Designing a nanobody against an actinomycete glutaredoxin

The starting design is a nanobody (VHH) of 125 residues, modelled against a glutaredoxin from Actinomycetes. All structures and outcomes described here are computed predictions, and none has been measured in the laboratory. Residues are numbered sequentially along each chain, not by an antibody numbering scheme.

Target sequence: MHEVTVMTREGCHACADAISDVRRICAELGVSWSEQDVDADPELRAEYGDRIPVFLIDGVEHGYWKIEEDRFRRALAR

Starting nanobody: QVQLQESGGGLVQAGGSLRLSCAASGRTDSINSMGWFRQAPGKEREFVATIIWRFGLTYYTDSVKGRFTISRDNAKNTVYLQMNSLKPDDTAVYYCAAALDRYKPVRELETYNYWGQGTQVTVSS

Computed backbone of the complex, before any changes:
Amino acid sequence: MHEVTVMTREGCHACADAISDVRRICAELGVSWSEQDVDADPELRAEYGDRIPVFLIDGVEHGYWKIEEDRFRRALAR
Amino acid sequence: QVQLQESGGGLVQAGGSLRLSCAASGRTDSINSMGWFRQAPGKEREFVATIIWRFGLTYYTDSVKGRFTISRDNAKNTVYLQMNSLKPDDTAVYYCAAALDRYKPVRELETYNYWGQGTQVTVSS
Repeated sequence: MHEVTVMTREGCHACADAISDVRRICAELGVSWSEQDVDADPELRAEYGDRIPVFLIDGVEHGYWKIEEDRFRRALAR
Repeated sequence: QVQLQESGGGLVQAGGSLRLSCAASGRTDSINSMGWFRQAPGKEREFVATIIWRFGLTYYTDSVKGRFTISRDNAKNTVYLQMNSLKPDDTAVYYCAAALDRYKPVRELETYNYWGQGTQVTVSS
């Protein structure tokens, strides 16, 4: 139903923790998710590169840096 | 105002391929995303795939992942849907859609402001 995109960068320590949370929660809820390297595209780097990791739900920014689990689950339940 | 023109539909045997095109004209600089929905007889229009224009980010419904690829040609203001490994269940009218608001979810029908007239895709067994 929903699809999660995590904006990341190689070597980002905070991205690893956030991805672990996204992977776990999305697996529990049956939600598809993927990582997107912001440095692969100048437009992505310009929009998201200063705030990674950034979490999108169906193309709309949900949050950044850390997953707040209850809030994230509620967004995916809608 | 944006106008959308689909092409590329047709009849194909299961396992075959088709490529749909949708050309946008008018005030295309305001488009946030373009994509495809489909409607089989007696069913509601459902999301297939979309691409966020600025970033080239793509989103797909689960049933088409790995088989369909959405892409864009910026110079022509055109999106394409490459449809491979087609199944009878893919039979539907396919509609091109364009959305202006980057703050609305790309899977939701209500997000899209402009629609084409549709092109028929029929997959025979």

The nanobody sits across a target helix and the neighbouring strands and loops. In CDR2, R54 forms salt bridges with the target's helical E43 and E47, F55 lies against target E43, L44, E47 and Y48, and L57 rests on target M7, Q36 and L44. Binder Y59 touches target E3, D58 and G59, and hydrogen bonds to target T5 and the G59 backbone. Framework K65 pairs with target E3 and hydrogen bonds to target S32.

From CDR3, R102 makes a further salt bridge with target E47, and V106 meets target D58 through packing and a backbone-to-backbone hydrogen bond. Binder R107 lies along target M1 and H2, hydrogen bonds to the M1 backbone, and pairs with target E3 and D58. This design is the first lead, and each round mutates the nanobody of the current lead and is compared with it.

Round 1. F55→N in CDR2 greatly reduces predicted binding. The phenylalanine ring covers target L44 and Y48 and lies against E43 and E47, whereas the asparagine variant has no reliable pose. A small, polar amide probably cannot replace the nonpolar surface that the ring presents to this helix.

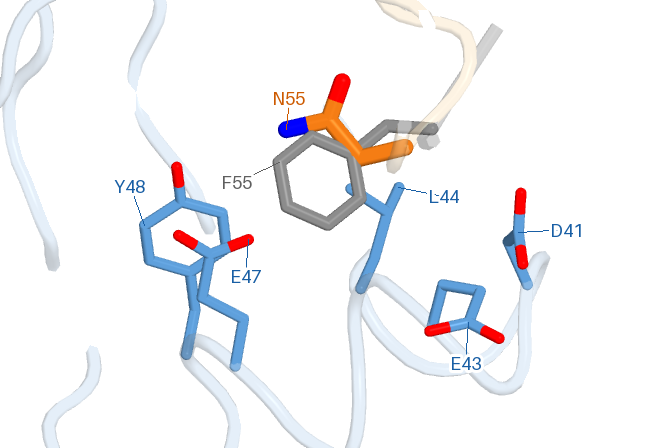
F55→N beside target E43, L44, E47 and Y48, with the old side chain in gray, the new one in orange and the target's residues in blue. These views use one predicted model apiece and draw its polar contacts as dashes; only those that persist from model to model count as bonds in the text.

Round 2. With R102→S in CDR3, predicted binding is reduced. The salt bridge to target E47 disappears, and serine only grazes target G59 and V60. Arginine's length and positive charge appear to suit this acidic edge of the site, and serine offers neither.

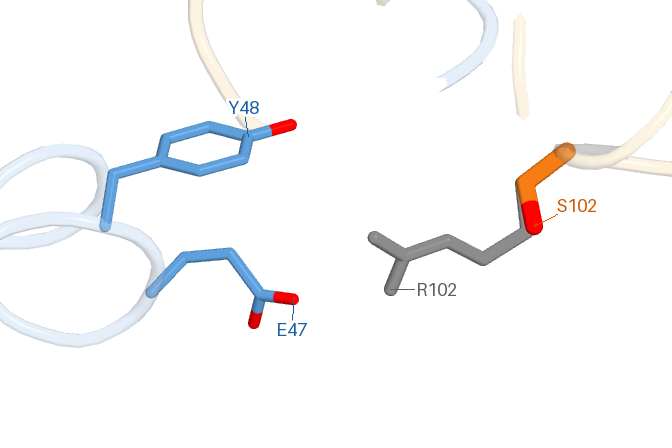
R102→S near target E47 and Y48.

Round 3. I52→L in CDR2 sharply reduces predicted binding. The isoleucine makes only glancing contact with target G59, yet the leucine variant cannot be placed with confidence. The contacts do not explain so large an effect, although the branching of isoleucine may help to shape the loop.

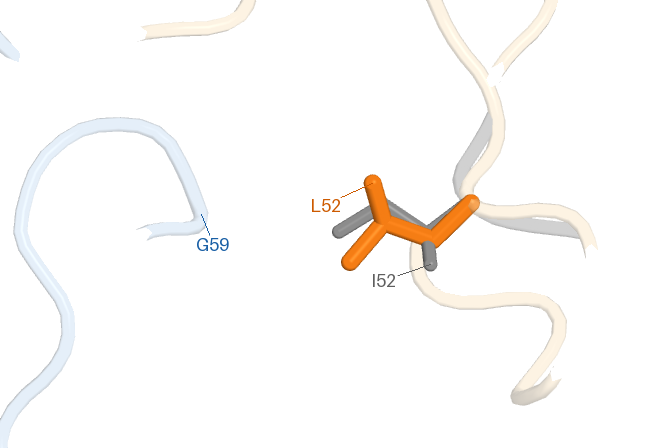
I52→L near target G59.

Round 4. R102→G leaves predicted binding much reduced. Glycine has no side chain to pair with target E47, and no dependable pose emerges. Since serine also gives up that bridge at a smaller cost, the extra backbone freedom of glycine may be an additional burden on CDR3.

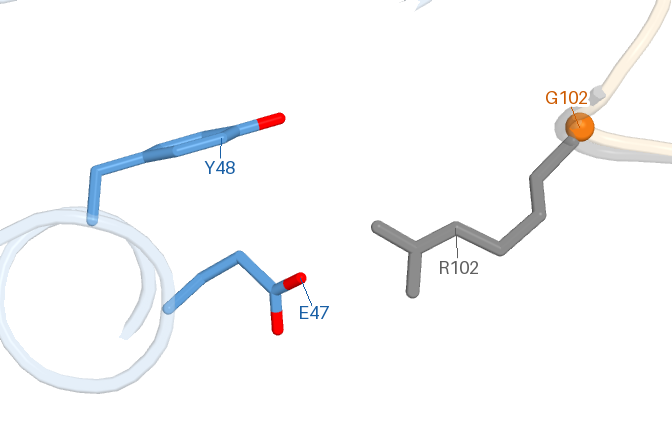
R102→G near target E47 and Y48, with the variant laid onto the earlier design's pose.

Round 5. Under Y59→I + R102→E + R107→D, predicted binding falls steeply, and the model finds no convincing complex. Isoleucine lacks the hydroxyl with which tyrosine can hydrogen bond, while two arginines that paired with target E47, E3 and D58 become acids themselves. Charge repulsion is a plausible cause, but the three mutations cannot be judged separately.

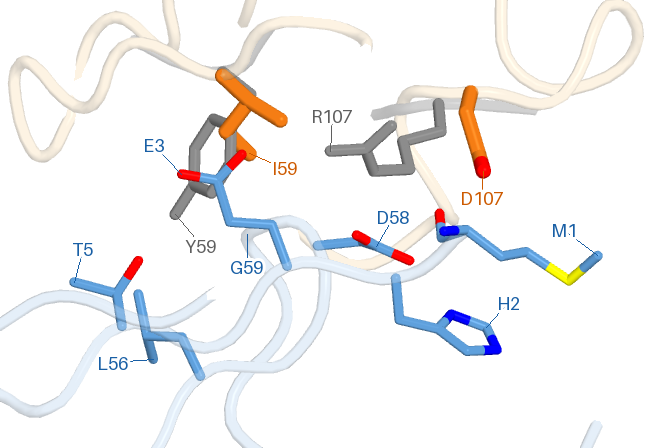
Y59→I and R107→D among target M1, H2, E3, T5, D58 and G59, with the variant laid onto the earlier design's pose.

Round 6. F55→L reduces predicted binding. Leucine reaches the same target residues as phenylalanine, namely E43, L44, E47 and Y48, so the loss presumably lies in how well it covers them. Together with the larger drop for asparagine, this suggests that nonpolar character helps here and that a broad aromatic ring helps more.

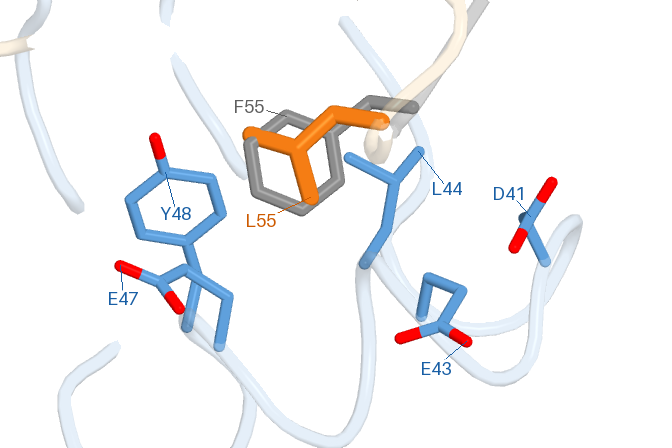
F55→L against target E43, L44, E47 and Y48.

Round 7. Y103→R + R107→L + E108→D, all in CDR3, improves predicted binding. Binder position 103 only brushes target V60, before and after. Leucine at 107 still lies against target M1, H2 and D58, but gives up arginine's hydrogen bond and its salt bridges to target E3 and D58. Binder E108 had no stable contact, whereas D108 sits close to the like-charged target D58, which would ordinarily be unfavourable. Elsewhere, binder P105 settles onto target D58, binder Y59 and V106 stop packing on it, and Y59 loses its hydrogen bond to the target G59 backbone. No single mutation can be credited, but the salt bridges from 107 seem dispensable in this combination. All three mutations are carried forward in the new lead.

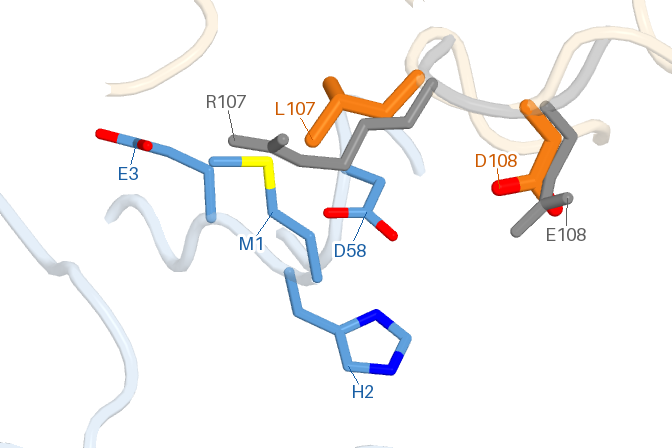
R107→L and E108→D beside target M1, H2, E3 and D58.

Round 8. K104→G in CDR3 causes a large reduction in predicted binding. Both residues make only marginal contact with target D58 and V60, but the salt bridge between binder R102 and target E47 is lost. The effect may therefore be indirect, with glycine loosening the loop that positions R102. Removing a positive charge near an acidic surface could also contribute.

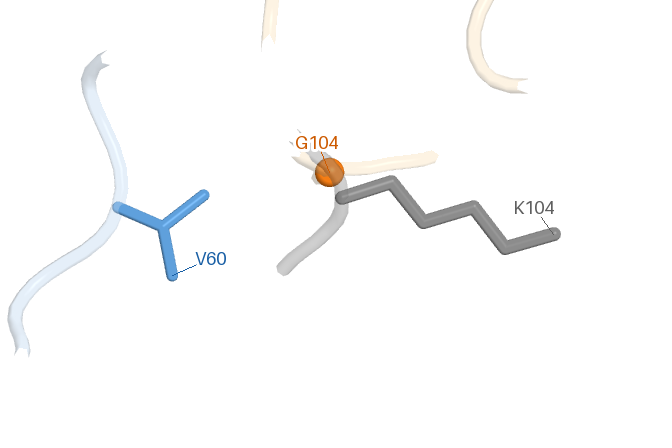
K104→G near target V60.

Round 9. Predicted binding is heavily reduced by R54→Q + R103→K + L107→D, which yields no trustworthy pose. Glutamine cannot reproduce the salt bridges from binder R54 to target E43 and E47, and aspartate brings a negative charge to where leucine met target M1, H2 and D58. The exchange at 103, which scarcely reached target V60, keeps its charge. The other two mutations are the likelier causes, though neither is isolated.

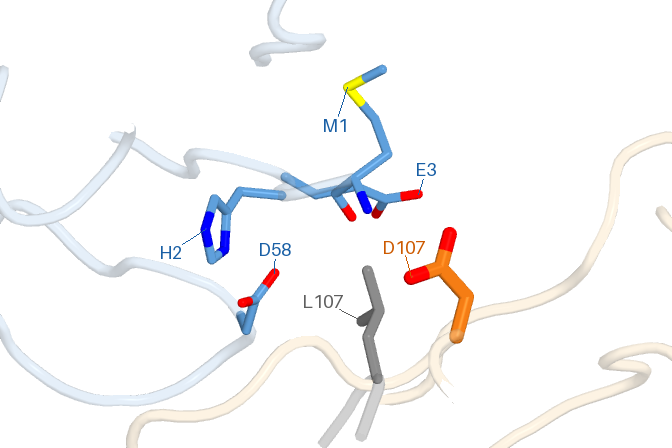
L107→D beside target M1, H2, E3 and D58.

Round 10. L57→I + K104→L + L107→R reduces predicted binding. Where binder L57 rested on target Q36 and L44, isoleucine only skims these and M7. Leucine at 104 keeps a faint contact with target V60 but not with D58. Arginine at 107 recovers the salt bridges to target E3 and D58, and binder Y59 regains its packing on target D58 and its bond to the G59 backbone. Binder P105 shifts from target D58 to V60, and binder D108 is no longer near that acid. The restored polar contacts are not enough, perhaps because of looser packing at 57 or the missing lysine.

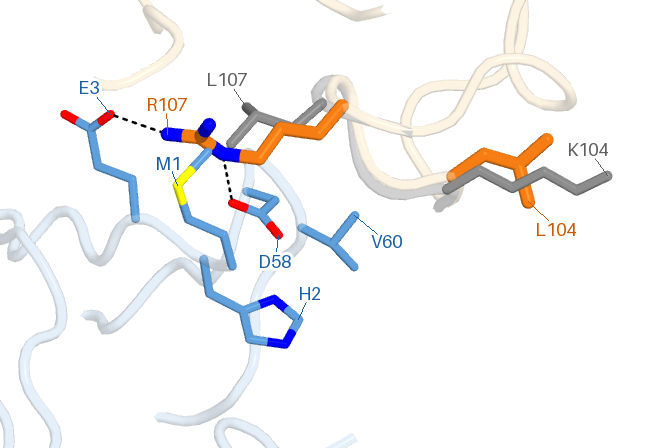
L107→R and K104→L near target M1, H2, E3, D58 and V60.

Round 11. After P105→F in CDR3, predicted binding is far lower. Proline sits on target D58, while phenylalanine spreads over target H2, I57, D58 and V60. The wider contact does not account for the loss. Proline restricts the backbone, so it may hold the loop in a useful shape, or the larger ring may crowd the site.

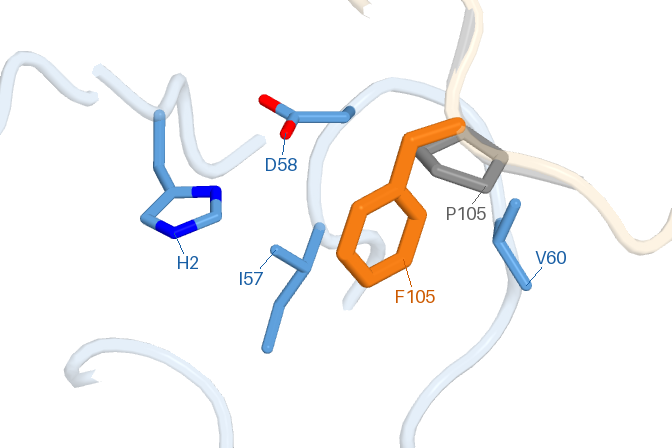
P105→F against target H2, I57, D58 and V60.

Round 12. L57→S + Y59→P + R102→Y strongly reduces predicted binding, and the pose becomes uncertain. The replaced side chains supplied packing on target Q36 and L44, packing on target E3 and G59, and a salt bridge to target E47, respectively. Serine is small and polar, proline may distort the backbone, and tyrosine is uncharged, so any of them could contribute.

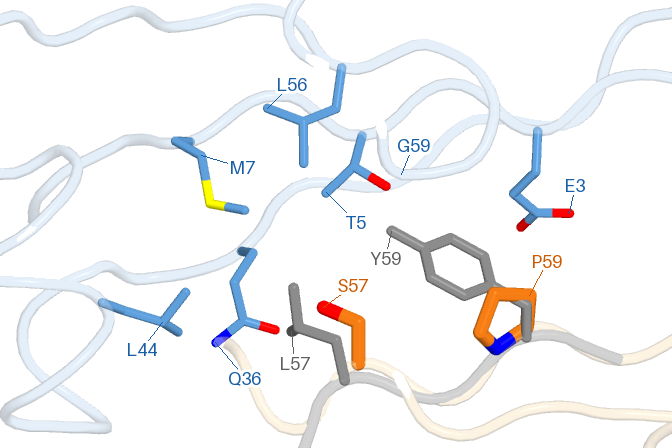
L57→S and Y59→P among target E3, T5, M7, Q36, L44 and G59, with the variant laid onto the earlier design's pose.

Round 13. With Y59→S + V106→I + L107→M, predicted binding is again much reduced. Serine trades the tyrosine's packing on target E3 and G59 for a hydrogen bond to E3. Isoleucine preserves the backbone bond to target D58 and adds packing on D58 and G59, while methionine adds target E3 to leucine's contacts. Binder P105 and D108 both draw away from target D58. Loss of the tyrosine ring is a reasonable suspect, but the two CDR3 mutations may share the responsibility.

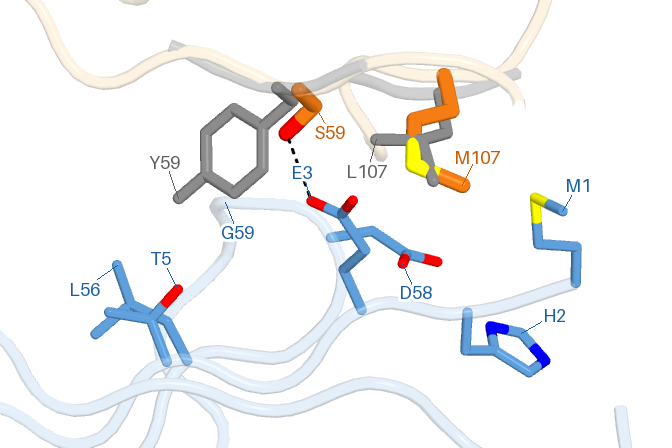
L107→M and Y59→S among target M1, H2, E3, T5, D58 and G59.

Round 14. L107→F improves predicted binding. Phenylalanine retains leucine's contacts with target M1, H2 and D58 and extends to E3. Binder V106 packs on target D58 again, and the close approach of binder D108 to that acid disappears. A broad, flat ring seems to cover the target's N-terminal segment better, and relief of the like-charge contact may add to the gain. This variant becomes the current lead.

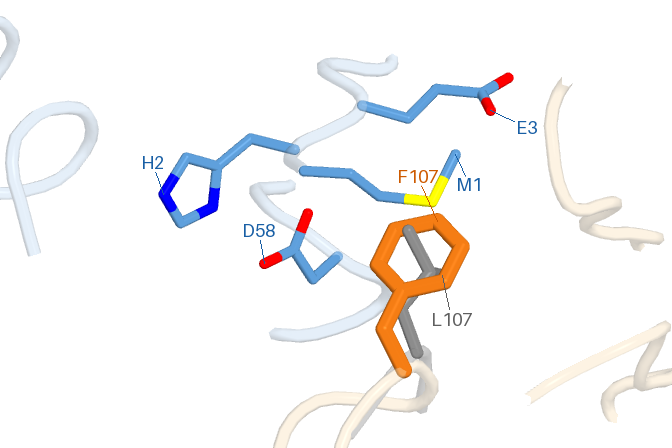
L107→F against target M1, H2, E3 and D58.

Round 15. F55→L + L57→I + F107→R brings a large reduction in predicted binding. Leucine at 55 keeps the same partners on the target helix, and isoleucine at 57 holds target L44 while exchanging Q36 for M7. Arginine at 107 hydrogen bonds to the target M1 backbone and touches D58, but lacks the ring's wider packing and forms no salt bridge. Binder Y59 gains packing on target D58 and hydrogen bonds to target T5 and the G59 backbone, while binder P105 leaves D58. F55→L was already unfavourable alone, and giving up both aromatic rings plausibly outweighs the new hydrogen bonds.

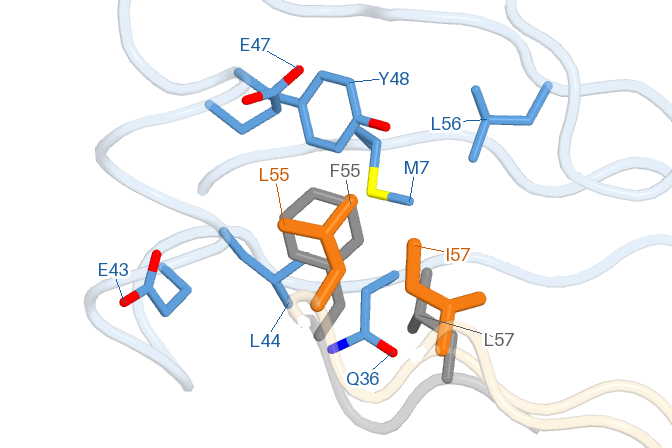
F55→L and L57→I against target M7, Q36, E43, L44, E47 and Y48.

Round 16. V106→H in CDR3 severely reduces predicted binding. Valine lies against target D58 and joins it backbone to backbone, but with histidine no credible pose is found. The bulkier, more polar ring may not fit where the two main chains come so close.

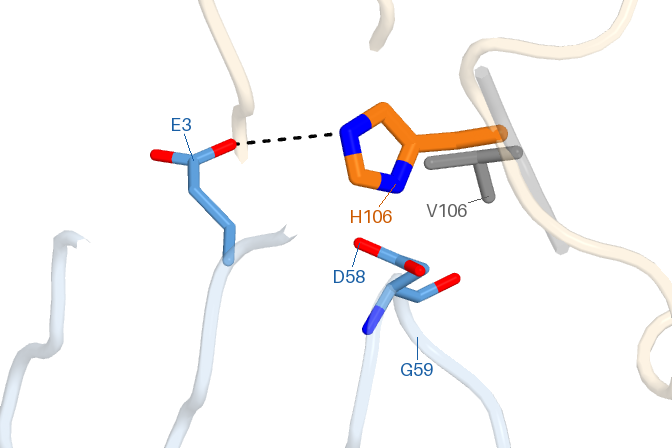
V106→H near target E3, D58 and G59.

Round 17. With F107→Y, predicted binding is reduced. Tyrosine keeps the contacts with target M1, H2, E3 and D58 and adds a hydrogen bond to E3. Binder D62 now touches target M1, but binder Y59 no longer packs on target E3. The new bond may fail to repay that lost packing or the cost of taking the hydroxyl out of water.

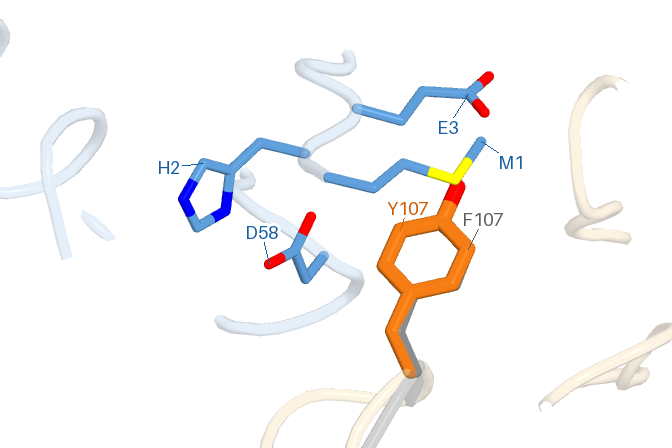
F107→Y against target M1, H2, E3 and D58.

The best design overall is the lead from round 14, which differs from the start by Y103→R + R107→F + E108→D. Its predicted binding is greatly improved over the starting design, and its interface is modelled with confidence.

Final nanobody: QVQLQESGGGLVQAGGSLRLSCAASGRTDSINSMGWFRQAPGKEREFVATIIWRFGLTYYTDSVKGRFTISRDNAKNTVYLQMNSLKPDDTAVYYCAAALDRRKPVFDLETYNYWGQGTQVTVSS

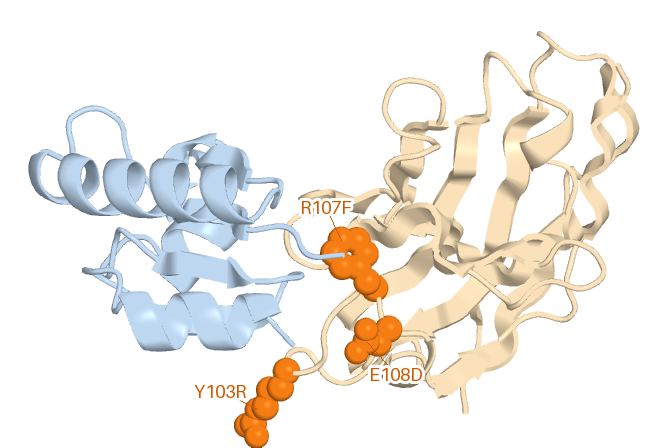
The whole final complex, with the target in pale blue, the binder in pale orange and the side chains that differ from the start as orange spheres.

The predictions favour a binder that combines aromatic packing with well-placed positive charge. At the target helix, they prefer phenylalanine at binder position 55, over target L44 and Y48, and arginine at 102, paired with target E47. Binder R54 bridges to target E43 and E47, L57 covers target Q36 and L44, and Y59 lies on target E3 and G59. The evidence for these three is weaker, since they were changed only in combinations, and binder K65, which pairs with target E3, was never varied.

Around target M1, H2, E3 and D58, the predictions favour phenylalanine at binder position 107 over leucine or tyrosine, with a compact valine at 106 keeping the backbone hydrogen bond and proline at 105. They also favour retaining binder I52 and K104, although both have little direct contact. They disfavour glycine at 102 or 104, bulky rings at 105 or 106, a small polar residue at 55 and, on the evidence of combined mutations, acids at 102 or 107. Extra hydrogen bonds and salt bridges do not reliably improve predicted binding when packing is lost to make them.